Designing a minibinder against bacterial Protease I

The site on Protease I poses a mixed chemical problem. It offers backbone groups that need hydrogen-bonding partners, nonpolar side chains that need cover, and charged residues around the margins. An 81-residue minibinder has to accommodate all of these with one fold.

Target sequence: MRGWNHHDPADSFPVDVPLKNARPDDFDALLLPGGVVNPDALRIDEKAVAFVRAFVEAGKPIAAICHGPWTLIDAGGVKGRKMTSWPSLHADLKNAGAKWTDEEVVVDRSLVTSRKPDDLPAFNREMTKTFALARETAAH

Starting binder: QSERELRPVRPTILTQGDPDQALILALIASPREMERLSGRIEEIIRLMIERGATRDPRVRRELMRKIRRILREEIPEARRQ

Structure prediction before any mutation:
Amino acid sequence: MRGWNHHDPADSFPVDVPLKNARPDDFDALLLPGGVVNPDALRIDEKAVAFVRAFVEAGKPIAAICHGPWTLIDAGGVKGRKMTSWPSLHADLKNAGAKWTDEEVVVDRSLVTSRKPDDLPAFNREMTKTFALARETAAH
Amino acid sequence: QSERELRPVRPTILTQGDPDQALILALIASPREMERLSGRIEEIIRLMIERGATRDPRVRRELMRKIRRILREEIPEARRQ
Repeated sequence: MRGWNHHDPADSFPVDVPLKNARPDDFDALLLPGGVVNPDALRIDEKAVAFVRAFVEAGKPIAAICHGPWTLIDAGGVKGRKMTSWPSLHADLKNAGAKWTDEEVVVDRSLVTSRKPDDLPAFNREMTKTFALARETAAH
Repeated sequence: QSERELRPVRPTILTQGDPDQALILALIASPREMERLSGRIEEIIRLMIERGATRDPRVRRELMRKIRRILREEIPEARRQ
């Protein structure tokens, strides 16, 4: 078993890492997928919310789709932001201070959001562009 | 320009794991690789949304297995030199 010591190219990179072993500083961008059950569970998990909050506070790119924005509410990442979501989150996001619109993708600086799986082509396009710039801003 | 243009971007996905622990699924891709893999990334997200919509542990494990297969197929160790 090889330790995580830095970006060692010879090491096998784990596909999945338990949250308790993950450091936000090791990652450049965050994707929050939907599904009602998934973000409903994550938003009451204090460690998961803290992980998301670290990206919010660092200004790192975040992409969220469907119900994924629920966890952003708890992490404090939606106030004043232009965004979209699964339609049923409209009132939640508005009440939390977001500027919600019904569009297939909304980009607000480094935040990319979409409504549903039909929106994935637009979501992926904007997410890829935004995530590609994540390391550049940190280098300046 | 800078050293960061030579390094891959490390995006990550936060999702529920199995059994019920939050997981980080780490992706390693240059911007060019992310564009090339767009269809596979779309498939991964679609599977994650489907997985996130159910409480059935058998279905959740099956979907995670499919997601992990795609990730293993598309993460080349060679570009991590």

The structures are computed predictions, and every effect described comes from assessing their interfaces, with nothing measured.

In the starting model, the binder's first strand pairs with the target backbone at D28, A29 and L31, and its second strand pairs with target V15, V17 and L19. Its second helix lies against target P33, L120 and F123. Each mutant is made from the template, the best design so far, and compared with it.

The first mutant, P11F+T12P, is more likely to bind, by the model. Both positions lie in the first strand. Binder P11 touched only target F131, whereas F11 also covers A29 and L31. Binder P12 keeps threonine's contacts with target F27, L30 and F51 and adds F55. Proline has no amide hydrogen, and the backbone bond from this position to target A29 disappears, but the bond to L31 survives and binder R10 now pairs with A29. Fuller cover of nonpolar surface probably explains the gain, though the credit cannot be divided. This mutant becomes the template.

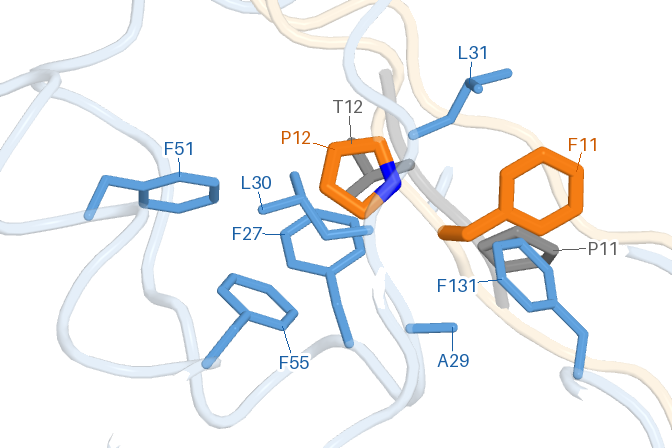
P11F and T12P among target F27, A29, L31, F51, F55 and F131, with old side chains gray, new ones orange and target residues blue. In every panel, a dashed line is a polar contact in that particular model; the discussion ignores those that don't recur across predictions.

M34I+R60M ranks lower. In the second helix, binder M34 reached target M127 and T128, and the shorter, branched isoleucine reaches only T128. In the third helix, binder R60 gave a hydrogen bond to target N38, while methionine finds no lasting partner. Either loss could matter, and the template stays.

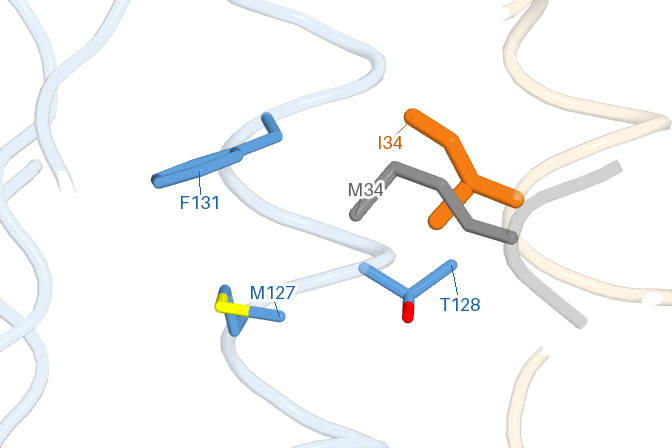
M34I near target M127, T128 and F131.

R7K+M34R is also less likely to bind, by the model. Lysine at binder loop position 7 keeps a positive charge beside target R135, so that potential repulsion remains. Binder R34 gives up methionine's packing and only grazes target T128 and A132, and binder R10 loses its salt bridge to target D28. Position 34 may suit a flexible, uncharged side chain, although neither of its replacements is tested alone.

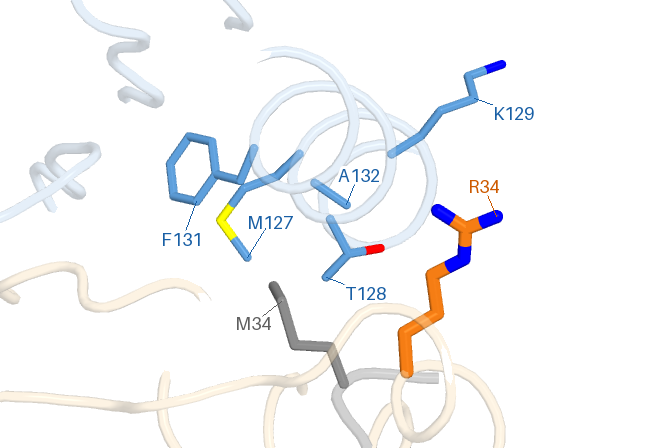
M34R beside target M127, T128, F131 and A132.

P8Y+E35Q ranks far lower. The backbone of binder P8, just before the first strand, was hydrogen-bonded to target R135. Tyrosine holds no contact there, and the binder shifts on the target. Position 35, in the second helix, only brushes target T128 as either glutamate or glutamine. Proline's rigidity may help line up the strand that follows, but an indirect effect from position 35 cannot be excluded.

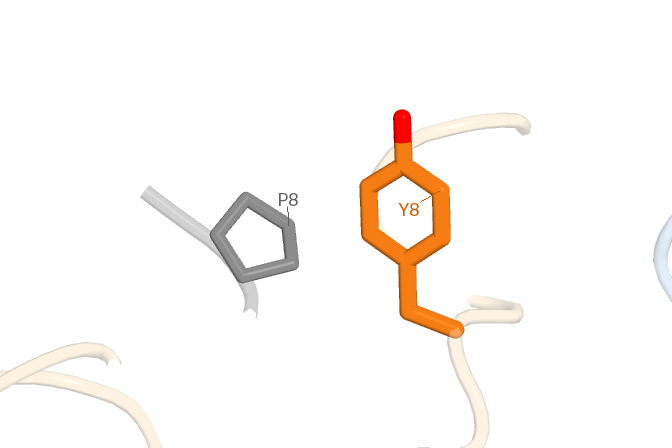
P8Y with the template superimposed on the mutant, and no target residue near enough to draw.

With R10L+R68Y, the design ranks lower. Binder R10 tied the first strand to target D26 through A29 by packing, hydrogen bonds and a salt bridge to D28. Leucine merely skims target V15 in a shifted pose. In the third helix, binder Y68 trades arginine's salt bridge with target D16 for a hydrogen bond and adds contact with F13. Removing positive partners from both aspartates is a plausible cost.

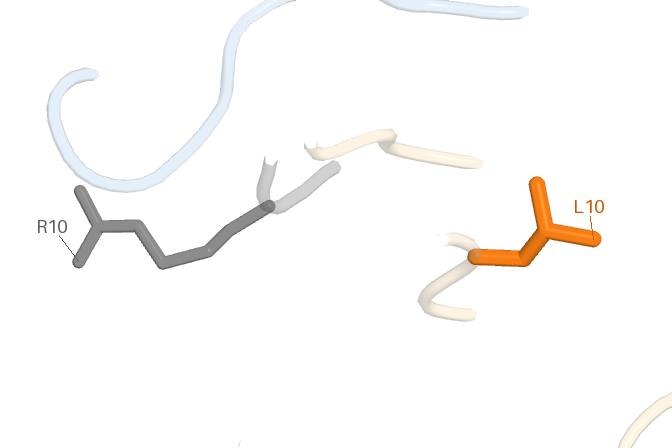
R10L with the template overlaid on the mutant, and no target residue within drawing range.

E42L+R55F leaves the ranking about level. In the second helix, binder L42 rests on target L120 and P121 as glutamate did. In the following loop, binder F55 rests on target V37 as arginine did. The carbon portions of the charged side chains apparently supply enough packing already, and the template is unchanged.

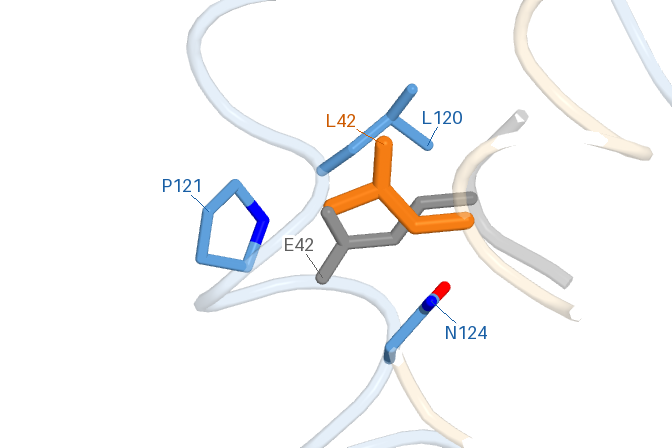
E42L next to target L120, P121 and N124.

T15F+L23S ranks higher. In the first strand, binder T15 was hydrogen-bonded to target N38, and phenylalanine lies against D16 instead. In the second strand, binder L23 packed against target D16 and V17, which the small serine scarcely touches. Nearby, binder L14 gains target L19 and F51 and the backbone of binder Q16 bonds to N38, while binder I24 loses some packing. The large and small side chains may together let the strands settle better, but the contacts give no decisive explanation. Both replacements join the template.

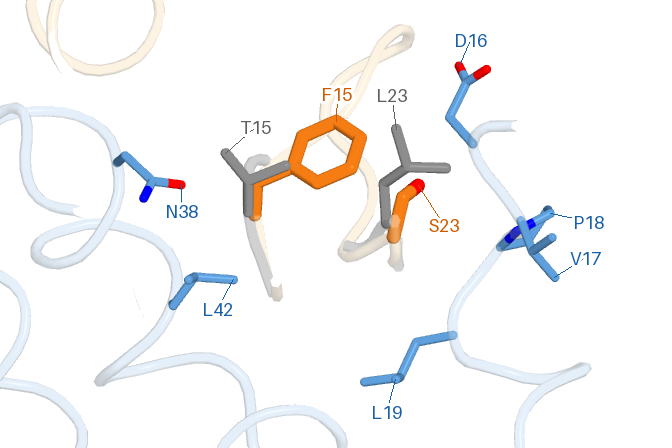
T15F and L23S with target D16, V17, P18, L19 and N38.

A22R+A78K is less likely to bind, by the model. In the second strand, binder R22 keeps alanine's backbone pairing and packing with target L19. It also reaches target A41 and L42 and forms a salt bridge with D45. Position 78, near the binder's end, has no steady contact before or after. The added contacts do not explain the decline, though confining a long charged side chain can cost more than it returns.

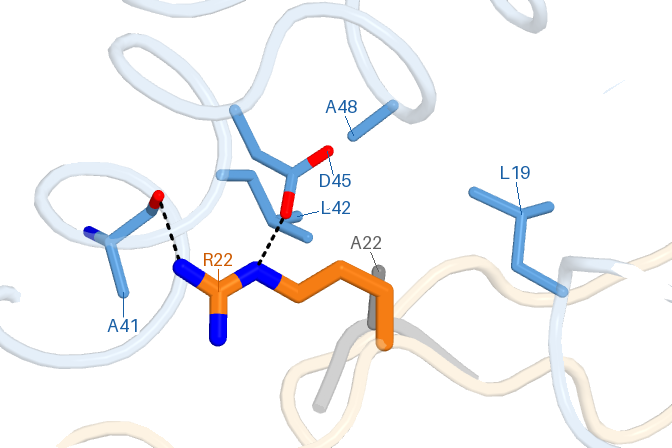
A22R among target L19, A41, L42 and D45.

For E42D+A78E, the predicted chance of binding is about the same. The shorter binder D42 keeps target L120, lets go of P121 and makes a hydrogen bond to N124, while position 78 stays clear of the target. With glutamate, leucine and aspartate all accepted, position 42 looks tolerant. The template is retained.

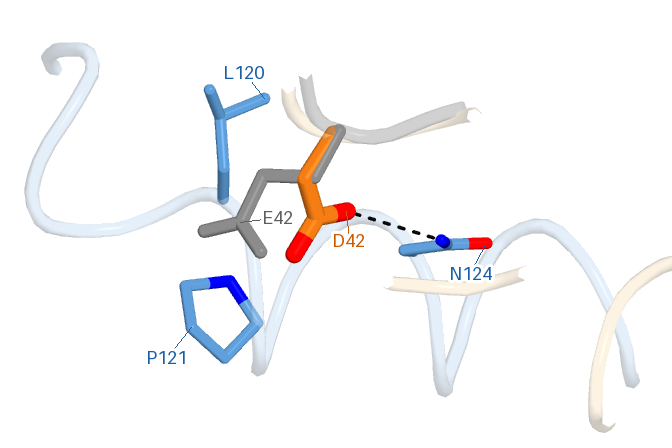
E42D near target L120, P121 and N124.

Q16I+R80Q makes little difference to the ranking. At the end of the first strand, binder I16 keeps glutamine's contact with target A41 and adds L42. The hydrogen bond to target N38 survives, since it comes from the binder's backbone. Binder Q80 loses only arginine's faint contact with target A10, D11 and S12. Neither replacement is kept.

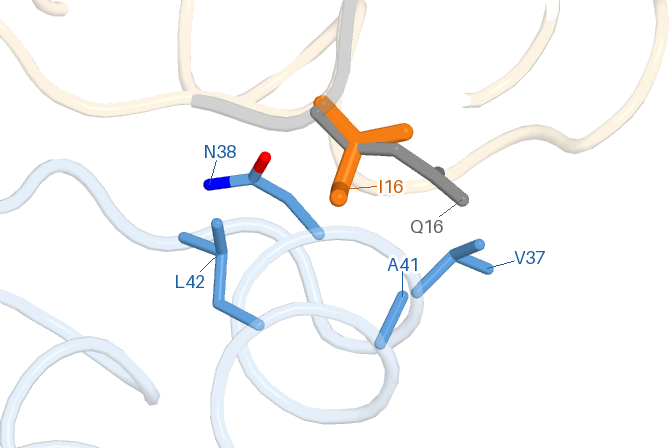
Q16I beside target V37, N38, A41 and L42.

R68K+R79Q ranks about level with the template. Binder K68 preserves the salt bridge to target D16 and adds packing against V15, so either basic side chain seems to serve. Binder position 79 has no lasting contact in either form. The template stands.

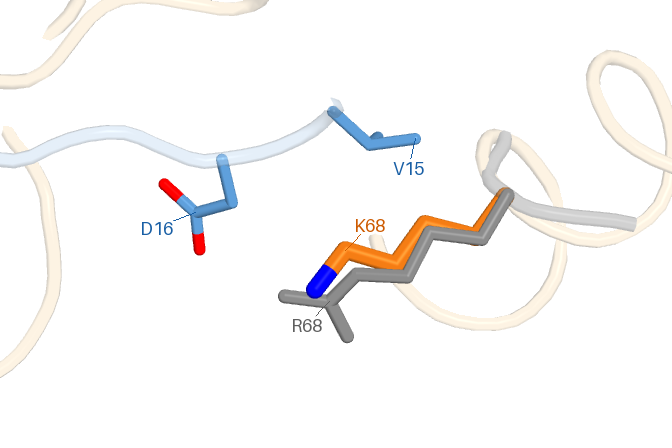
R68K with target V15 and D16.

F11K+Q21M is far less likely to bind, by the model. Binder F11 covered target A29, L31 and F131, but lysine leaves that patch and only grazes F27. Binder M21, in the second strand, loses glutamine's light touch on target P18. The pose shifts, and binder R4 in the first helix parts from target A132, L133 and E136. Loss of the aromatic anchor is the likelier cause, since a charged amine is a poor match for a nonpolar patch.

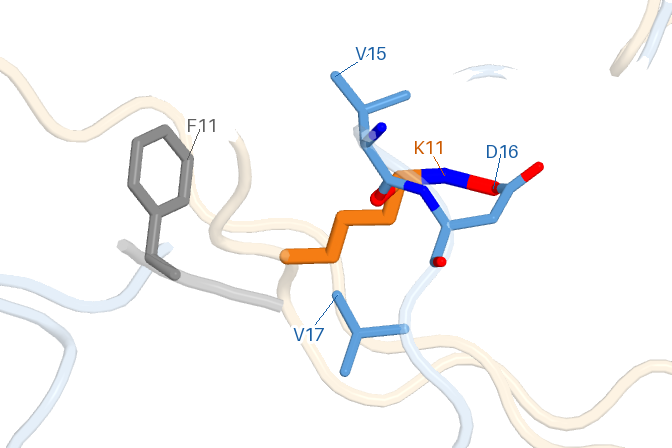
F11K with the template superimposed on the mutant, near target V15, D16 and V17.

S23H+G52M ranks lower. Binder H23 is far more engaged than serine, packing along target D16, V17 and P18 and hydrogen-bonding to D16 and the V17 backbone. At the end of the second helix, binder G52 made backbone bonds with target V37 and N38. Methionine adds packing on target G35 and N38 but keeps only the V37 bond. Glycine may allow a closer backbone approach, or position 23 may prefer a small residue, and this mutant cannot separate the two.

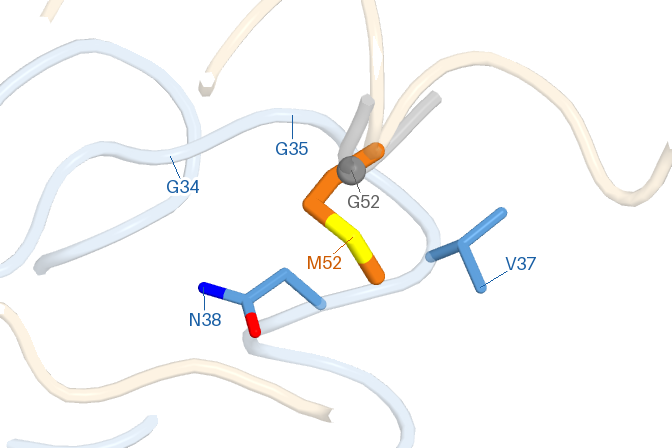
G52M against target G34, G35, V37 and N38.

M48Y+T54I is less likely to bind, by the model. In the second helix, binder Y48 lies on target P33 as methionine did, and loop position 54 still only brushes target V37. Elsewhere, binder L14 and I24 both lose target F51, and binder R68 loses its salt bridge to target D16. The local contacts offer no explanation, but the added bulk may disturb the fit at a distance.

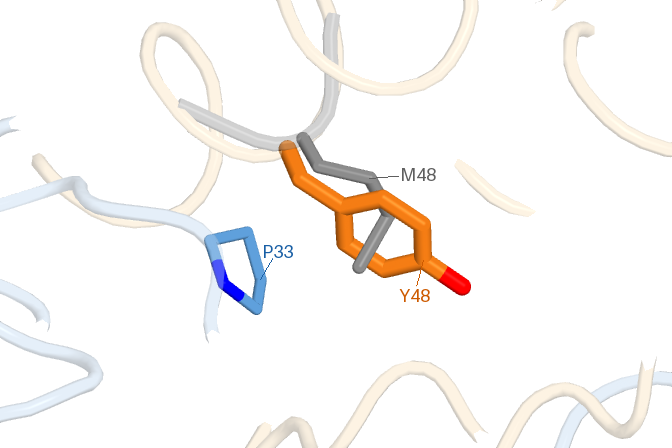
M48Y beside target P33.

A26S+R55S holds roughly the same rank. In the second strand, binder S26 loosens alanine's packing against target F27, and in the loop, binder S55 loosens arginine's against target V37. Both contacts appear dispensable, and the template stays.

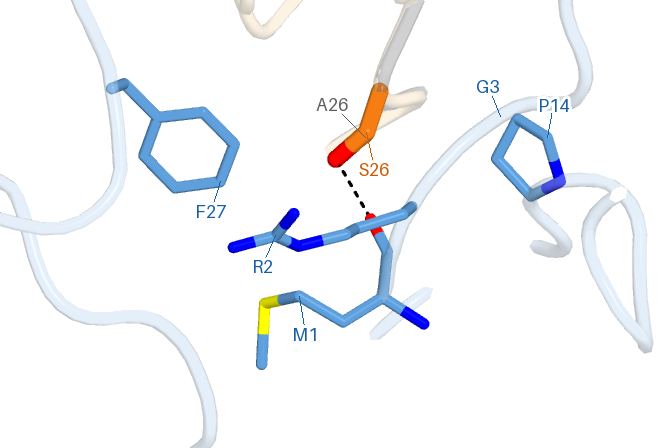
A26S near target G3, P14 and F27.

R46E+I49L is about as likely to bind as the template, by the model. Both positions are in the second helix. Binder E46 largely withdraws from target L120, where arginine packed. Binder L49 keeps isoleucine's contacts with target G34, I65 and P117 and adds P33 and C66. The effects may each be small or may cancel, and neither replacement is carried forward.

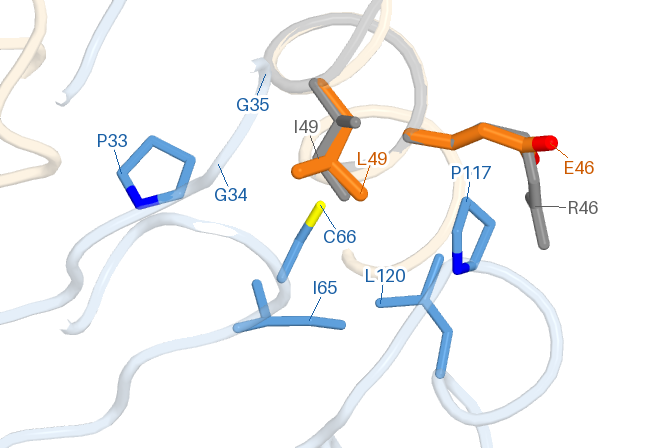
R46E and I49L among target P33, G34, I65, C66, P117 and L120.

F11P+E35L ranks far lower. Binder P11 loses phenylalanine's hold on target A29, L31 and F131 and only skims F27, while binder L35 loses glutamate's slight contact with target T128. The pose shifts, and binder R4 again comes away. Proline occupied position 11 at the start, but it now precedes another proline, which may distort the strand. Together with the lysine mutant, this points to a need for a large nonpolar side chain here, though position 35 may contribute.

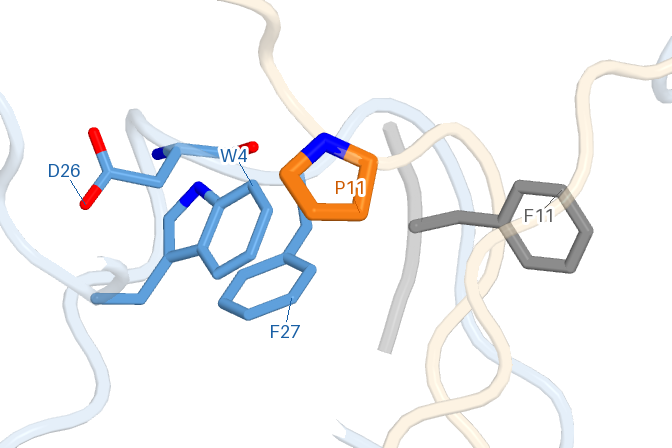
F11P with the template overlaid on the mutant, near target W4, D26 and F27.

The best design is the last template, carrying P11F+T12P+T15F+L23S. It ranks far higher than the start, and its interface is predicted with confidence.

Final binder: QSERELRPVRFPILFQGDPDQASILALIASPREMERLSGRIEEIIRLMIERGATRDPRVRRELMRKIRRILREEIPEARRQ

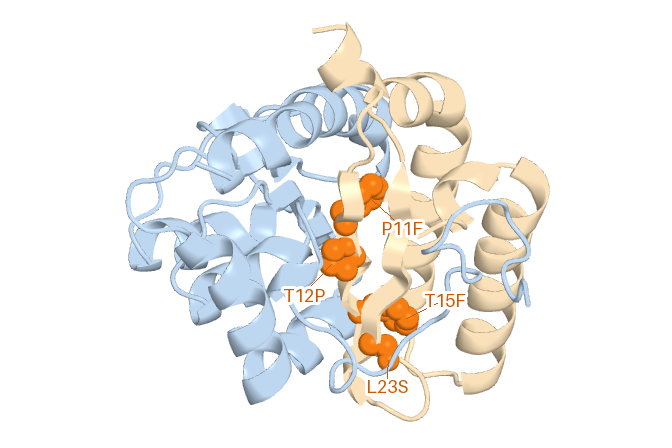
The final complex, with the target pale blue, the binder pale orange and side chains that differ from the start as orange spheres.

The predictions favor a binder whose strands pair with the target backbone and cover the nonpolar surface alongside. Binder F11 lies over target L31 and F131, with P12, L14 and I24 gathered around target F51, and F15 is favored in combination with a small S23. Binder I45 and I49 supply aliphatic packing toward target L120 and I65, and leucine also serves at 49. Positive side chains suit binder positions 10 and 68, opposite target D28 and D16. Binder positions 42 and 55 accept varied chemistry.

Because replacements come in pairs, the cautions are inferences. The predictions favor keeping binder P8, M34 and G52, avoiding lysine or proline at 11, and being wary of bulk at 22 and 48. Extra contacts alone do not improve predicted binding, and the steepest falls all come with a binder displaced from its pose.